# A minibinder for a bacterial B3/B4 tRNA-binding domain-containing protein

The starting design was a 76-residue minibinder that lay against its target, a bacterial B3/B4 tRNA-binding domain-containing protein, mainly through its second helix. All structures and binding effects described here were computed, not measured.

Target sequence: MADKQPEQRGSDPLREEGLTPWEAAPEPGWVEPSLAEELPGLGVAQTTVSAGRGRSPAALKEQLRELSSRFGGAQAINLRQQPIPWAYRVFYRHIGLDPDENPTPAERVSLDRMRDGRFASRNRLDDSLTLAIAEVGVALTAFDADRVDGRLGLRLAGEDEAFEGRASPLLPGTIVIADESRPLEVLFGKTAEGRGVGRATKRTTLAAIRVKGVPDIALEESLWIAASAMLA

Starting binder: KLEAYVQFFYQFADGDPGDLLDEYIEYFRELVKFEKDTNDNDEYGPDDPESKANRKLLKSISEDDLDALEAELRAR

Structure prediction before any mutation:
């Protein structure tokens, strides 16, 4: 068992001191009622951390090295059969994404690990998301918190709706992650230009996507791991 | 060329696949497929020379290369 000490449980300094990595405890976002009815269990949870992309500090790189020693070929081959990664495959099929053509977030992390022979460091954000996705399996994405209006939610794209600044409408039936003003990202797809975490971003909104079969505690743990990793 | 693919496969599998050779071969084919579909004209992914070389190598692997690689791995 590669998880004999989730290091975050027995040696998580924030939890041992009663501190948190986020500006406020994770909160649920909204789901358009018709979408919630059609896709029970679909949800989003968000939190904000006072950190941006930047270079990963040595401690985060060490966490990636430790993860690489616990997450190898056997874990990668069996990943899609684990309960949480499997739930995202089922959800993909329900919304018309073929998971054999479009890797789920946990599968993409696994492929990258196997491609590189390790979890190669990219930047603070991507490394933090990698840790959380590899540990828990929950889908995560991120936005520049200063460019998010209100709470996040999930809905269908409106008729002829496009990302701001683009003329081409989103495909009919597309599910988007949106804030209270605009679409921010196609669910499991492309992020709108300028809404993701860029070089100038100082505050990051982390978002966990729940699908049927994924327990709320997994979302909380995933956001905790990602937010904790983002803090230097 | 083929030997470079074999060596990359062993890196991918974290050494000797053992009894899981069939599974590693199928997963390797998936990796090649997804890397060929990935747009590499932006700065996505790790920037170190090794990571860039890996992506370039994967994008160069044809279906015939995969068949030859599989045959070579099974013959060893």
């Amino acid at each position: 068992m590669a998880d004999k000490q989730p290091e975050q449980r027995g040696s998580d300094p924030l939890r041992e001191e009663g501190l948190t990595p986020w500006e406020a405890a994770p909160e649920p976002g909204w789901v358009e009622p018709s979408l919630a009815e059609e896709l029970p269990g679909l949800g989003v949870a968000q939190t904000t951390v006072s950190a941006g992309r930047g270079r990963s500090p040595a401690a985060l790189k060490e966490q990636l090295r430790e993860l690489s020693s616990r997450f190898g070929g056997a874990q990668a081959i069996n990943l899609r059969q684990q309960p949480i990664p499997w739930a995202y495959r089922v959800f993909y099929r329900h919304i018309g994404l073929d998971p054999d053509e479009n890797p789920t977030p946990a599968e993409r992390v696994s492929l990258d690990r196997m491609r590189d022979g390790r979890f190669a460091s990219r930047n603070r954000l991507d490394d933090s998301l990698t840790l959380a996705i590899a540990e828990v399996g929950v889908a995560l994405t991120a936005f520049d918190a200063d460019r998010v209006d209100g709470r996040l939610g999930l809905r269908l794209a409106g008729e002829d709706e496009a990302f701001e600044g683009r003329a081409s409408p989103l495909l009919p039936g597309t599910i988007v992650i949106a804030d209270e003003s605009r679409p921010l990202e196609v669910l499991f797809g492309k992020t709108a230009e300028g809404r993701g975490v860029g070089r100038a971003t100082k505050r990051t909104t982390l978002a966990a996507i729940r699908v049927k079969g994924v327990p709320d505690i997994a979302l909380e743990e995933s956001l905790w791991i990602a937010a904790s990793a983002m803090l230097a | 060329k083929l030997e470079a693919y074999v060596q990359f496969f062993y890196q991918f599998a974290d050494g000797d696949p053992g009894d899981l050779l069939d599974e590693y071969i199928e997963y390797f084919r998936e990796l090649v497929k997804f890397e060929k579909d990935t747009n590499d004209n932006d700065e996505y992914g790790p920037d170190d020379p090794e990571s860039k070389a890996n992506r370039k190598l994967l994008k160069s692997i044809s279906e015939d290369d995969l068949d030859a690689l599989e045959a070579e791995l099974r013959a060893r």

Along helix 2, binder Y24, Y27, L31 and F34 covered a largely nonpolar stretch of the target that included I77, P103 and L111, while binder E30, K33 and E35 formed salt bridges. The following loop and helix 3 faced target R115, R118 and R122. Each design was made from the best so far, the incumbent, and compared with it.

## Helix 2 and the loop that follows it

The first design carried P46E, at a loop proline that rested against target A120 and R122. Predicted affinity rose sharply, and this became the incumbent. The glutamate only grazed R122, so its own contacts did not explain the gain. Removing proline's backbone constraint may have let the binder settle better, as new contacts appeared elsewhere, including one between binder Y27 and target M114.

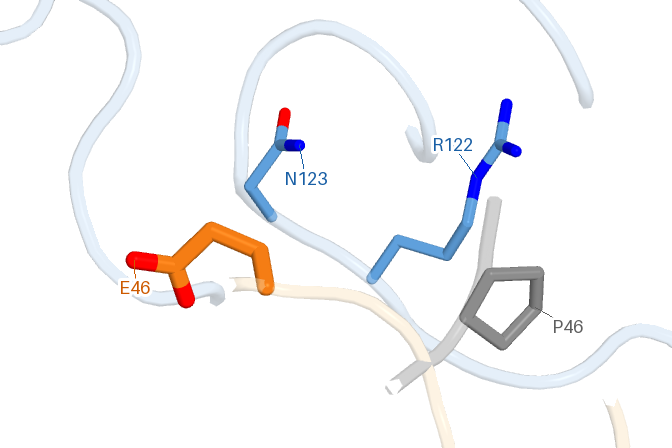
P46E near target R122 and N123, with the old binder laid onto the new pose, the old side chain in gray, the new one in orange and target residues in blue. Each close-up shows one of several predicted models, with close polar atoms joined by dashes; the text follows the consensus of the predictions, so the two can differ.

F34Y changed a helix 2 ring that touched target D100, E101, P103 and L111. Predicted affinity rose, and the mutation was kept. The tyrosine lay against target P103, R108, L111 and D112 and hydrogen-bonded to D112. It probably suited this site because its ring still covered the nonpolar surface while its hydroxyl found an acidic partner at the edge.

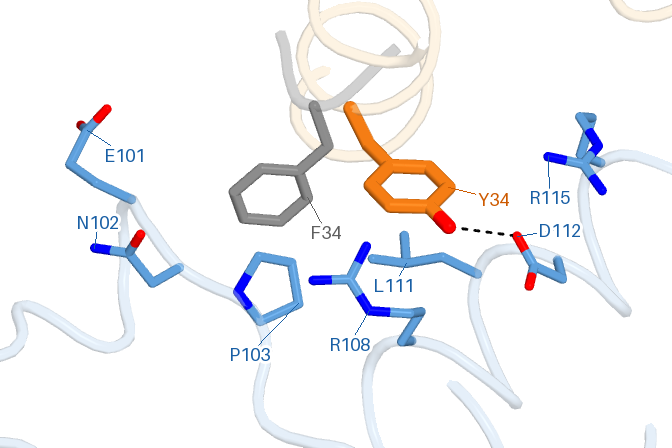
F34Y among target P103, R108, L111 and D112.

D37K+G45D combined a mutation in helix 2, where D37 had no stable target contact, with one in the loop, where G45 brushed target R122 and N123. The pair raised predicted affinity, and both were carried forward. K37 formed a salt bridge with target E101 and a hydrogen bond to its backbone. D45 paired with target R55 and K61 and made a backbone-to-backbone hydrogen bond with target S121. Better charge matching plausibly helped, but this design could not separate the two contributions.

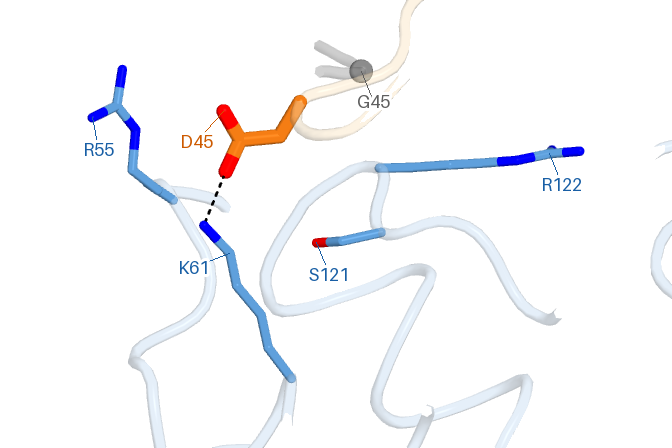
G45D with target R55, K61, S121 and R122, the old binder overlaid on the new pose.

Y34S replaced the tyrosine that lay across target P103, R108, L111 and R115 and hydrogen-bonded to D112. Predicted affinity fell steeply, so Y34 stayed. The serine made a hydrogen bond to target R108, but the ring's packing was gone and the binder shifted. A hydroxyl apparently served here only with a ring to fill the space and give it reach.

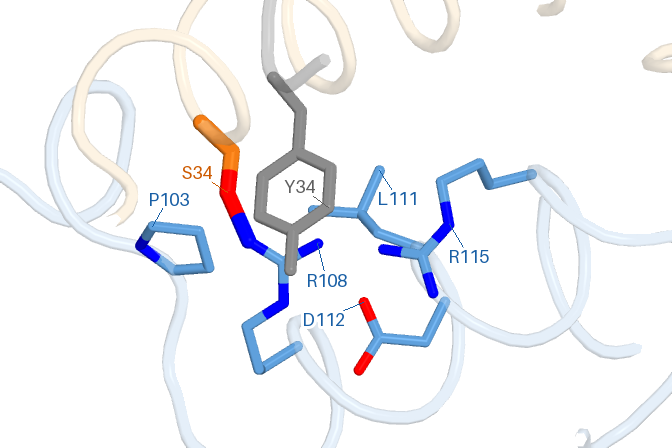
Y34S beside target P103, R108, L111, D112 and R115.

D42E lengthened a loop side chain that formed a salt bridge with target R115. Predicted affinity was essentially unchanged, and the incumbent stood. The glutamate reached both R115 and R122 on the target but also approached D112, so repulsion may have offset the added attraction.

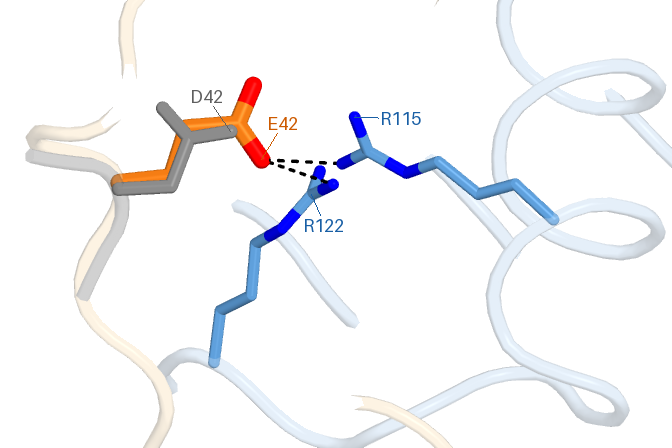
D42E with target R115 and R122.

## The middle of helix 2

Y27I altered a residue that touched target A76, I77, L111 and M114 and hydrogen-bonded to S110 and the backbone of L111. A large fall in predicted affinity followed, and Y27 was retained. Isoleucine reached only target A76 and I77 and made neither hydrogen bond. The site seemed to need tyrosine's length, its polar tip or both, beyond simple hydrophobicity.

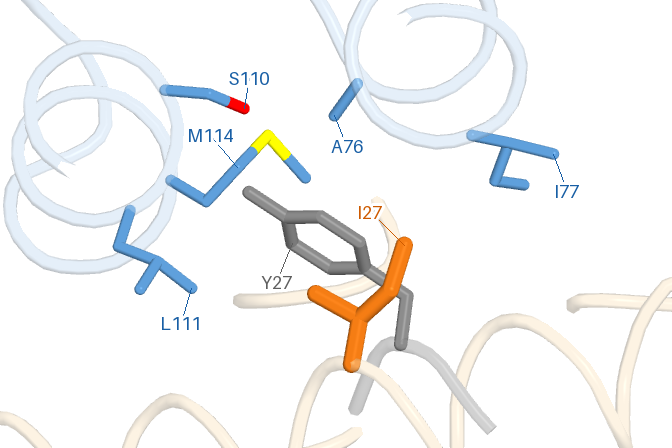
Y27I among target A76, I77, S110, L111 and M114.

One turn along, L31V shortened a side chain in contact with target L111, M114 and R115. Predicted affinity held level, and the incumbent kept its leucine. Valine lost target L111 but still met M114 and R115, suggesting that a smaller nonpolar group could do much the same job.

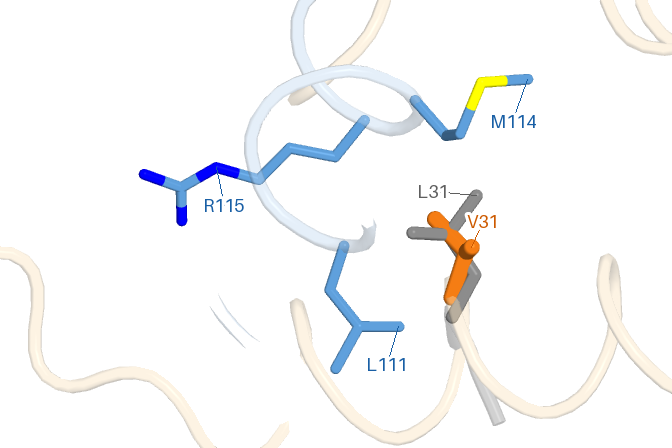
L31V facing target L111, M114 and R115.

## The loop and helix 1

D45Y put an aromatic ring in place of the aspartate that paired with target R55 and K61 and bonded to the S121 backbone. There was little change in predicted affinity, and the mutation was not adopted. The tyrosine lay against target G54, R55 and N123, with backbone hydrogen bonds to R55 and R122, while binder E46 took up a salt bridge with target R55. These replacements may have compensated, or the charge at position 45 may have mattered little.

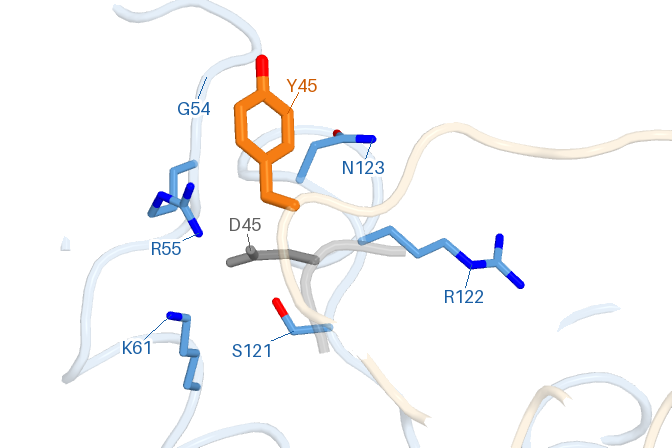
D45Y near target G54, R55, K61, S121, R122 and N123.

In helix 1, F12M exchanged a ring that leaned on target M114 for a flexible side chain. Predicted affinity stayed about the same, leaving the incumbent in place. Methionine also touched M114, so either nonpolar group appeared adequate.

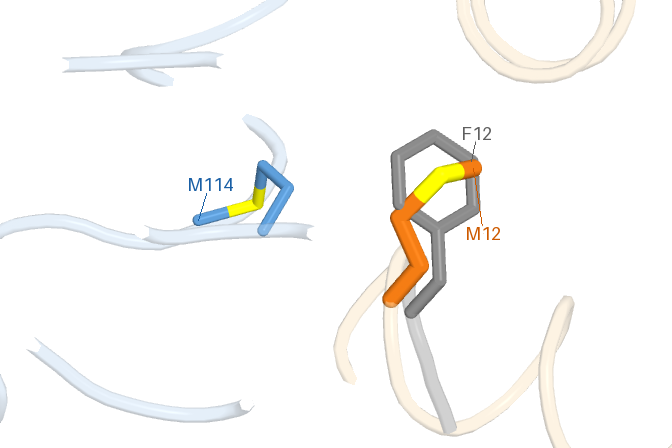
F12M next to target M114.

## Around the target's R115, R118 and R122

E35A removed a helix 2 carboxylate that formed a salt bridge with target R115. Predicted affinity rose, making this design the incumbent. The alanine sat against R115, and binder N54 gained a hydrogen bond to the backbone of target D116. The contacts gave no clear explanation. Possibly the salt bridge had not repaid the cost of holding a carboxylate near target D112, which E35 had approached in some earlier models.

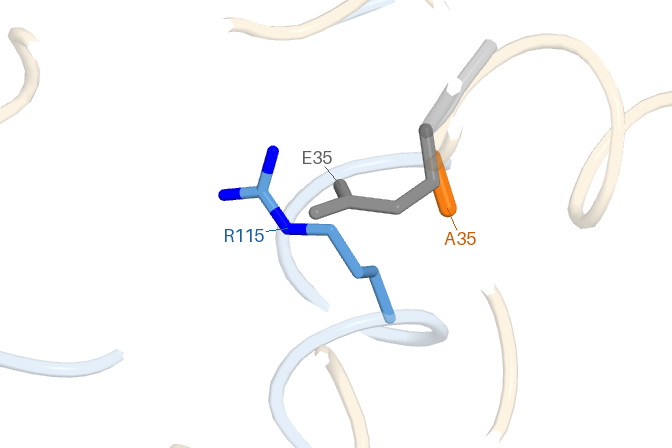
E35A beside target R115.

E46D shortened the loop glutamate, which in the incumbent paired with target K61. Predicted affinity held steady, and E46 remained. The aspartate preserved that salt bridge and added a backbone hydrogen bond with target R118, so side-chain length seemed unimportant.

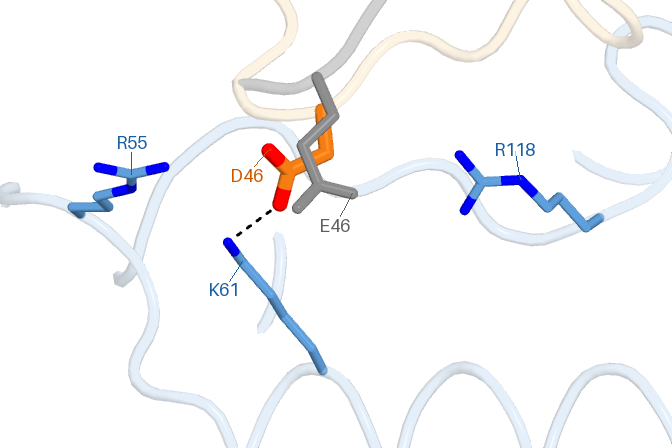
E46D with target R55, K61 and R118.

E46T made the same partner of target K61 neutral. This left predicted affinity about where it was, and the incumbent stood. The threonine only skimmed target R118 and S121. Since glutamate, aspartate and threonine fared alike, the earlier gain at this position probably owed more to losing proline than to adding charge.

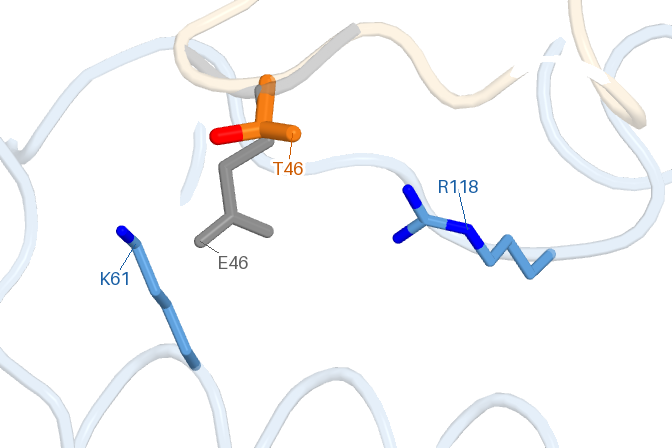
E46T near target K61 and R118.

Y44K replaced a loop tyrosine that hydrogen-bonded to target R115, D116 and R122 and rested on D116, A120 and R122. No clear change in predicted affinity resulted, and Y44 was retained. The lysine still touched target A120 and formed a salt bridge with D116, which may have made up for the lost hydrogen bonds.

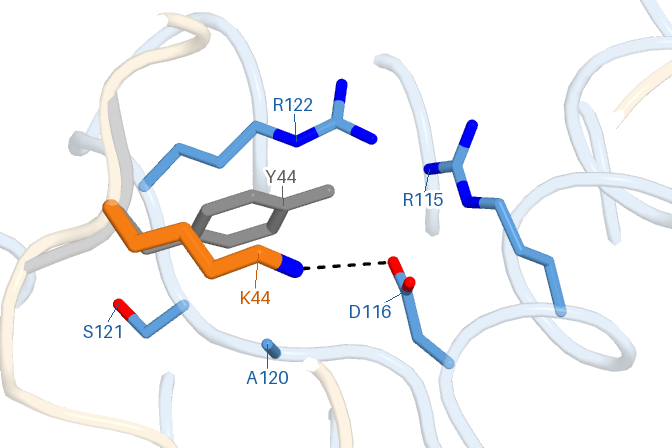
Y44K among target R115, D116, A120 and R122.

D45Q substituted a neutral amide for the aspartate that engaged target R55, K61 and S121. Predicted affinity was comparable, and D45 stayed. The glutamine touched only target R122. That both salt bridges could go without evident cost suggested they were dispensable. The benefit of D37K+G45D might therefore have come from K37 or from replacing glycine, though neither was tested alone.

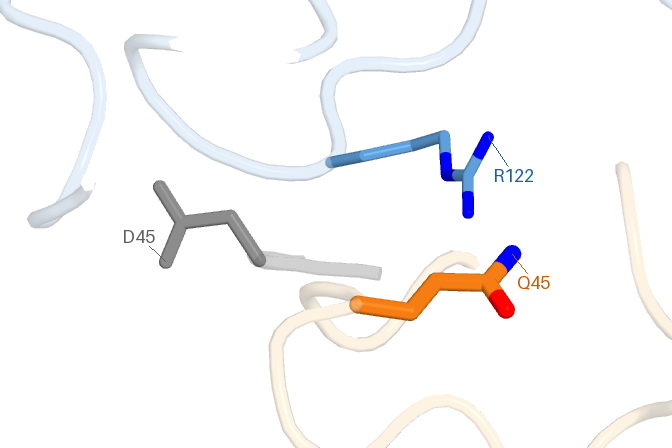
D45Q beside target R122, with the old binder superposed on the new pose.

D42E was then made in the A35 background, where D42 paired with target R122. Predicted affinity hardly moved, and the incumbent was kept. The glutamate bridged to both R115 and R122 on the target, so an extra salt bridge from this loop again appeared to add little.

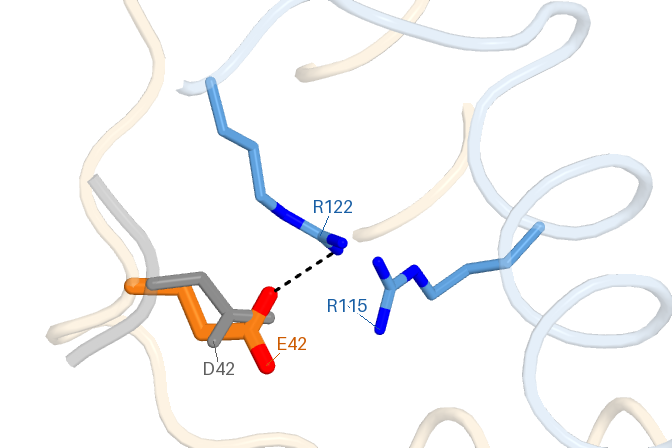
D42E in the A35 background, with target R115 and R122.

## The whole interface

The best design carried F34Y+E35A+D37K+G45D+E46 in place of P46, that is, the substitutions F34Y+E35A+D37K+G45D+P46E. Its predicted affinity was far above that of the start, and its interface was modelled with confidence.

Best binder: KLEAYVQFFYQFADGDPGDLLDEYIEYFRELVKYAKKTNDNDEYDEDDPESKANRKLLKSISEDDLDALEAELRAR

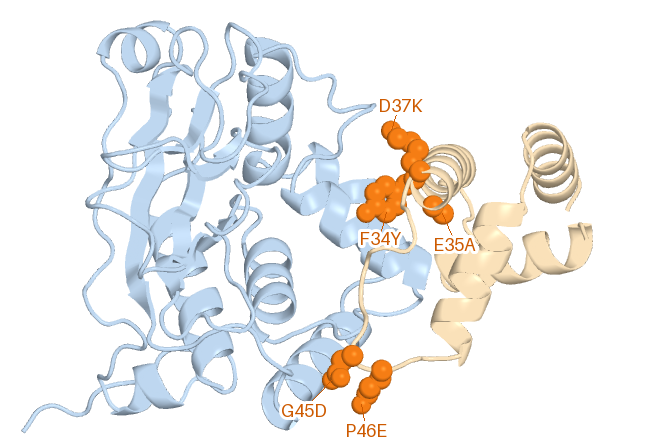
The final complex, with the target in pale blue, the binder in pale orange and the side chains that differ from the start as orange spheres.

The predictions favored an interface carried by two tyrosines on binder helix 2. Y27 spanned target A76, I77, L111 and M114 and hydrogen-bonded to S110, while Y34 covered target P103 and L111 and hydrogen-bonded to D112. Nearby, alanine was preferred to glutamate at binder position 35, and positions 12 and 31 accepted the other nonpolar residues tried. Lysine at 37, facing target E101, was favored in combination with G45D.

The binder's loop was more permissive: positions 42, 44, 45 and 46 tolerated substitutions, and adding or removing salt bridges there was a poor guide to predicted affinity. What the predictions most strongly disfavored was proline at 46 and the exchange of either helix 2 anchor, Y27 or Y34, for a smaller, nonaromatic side chain.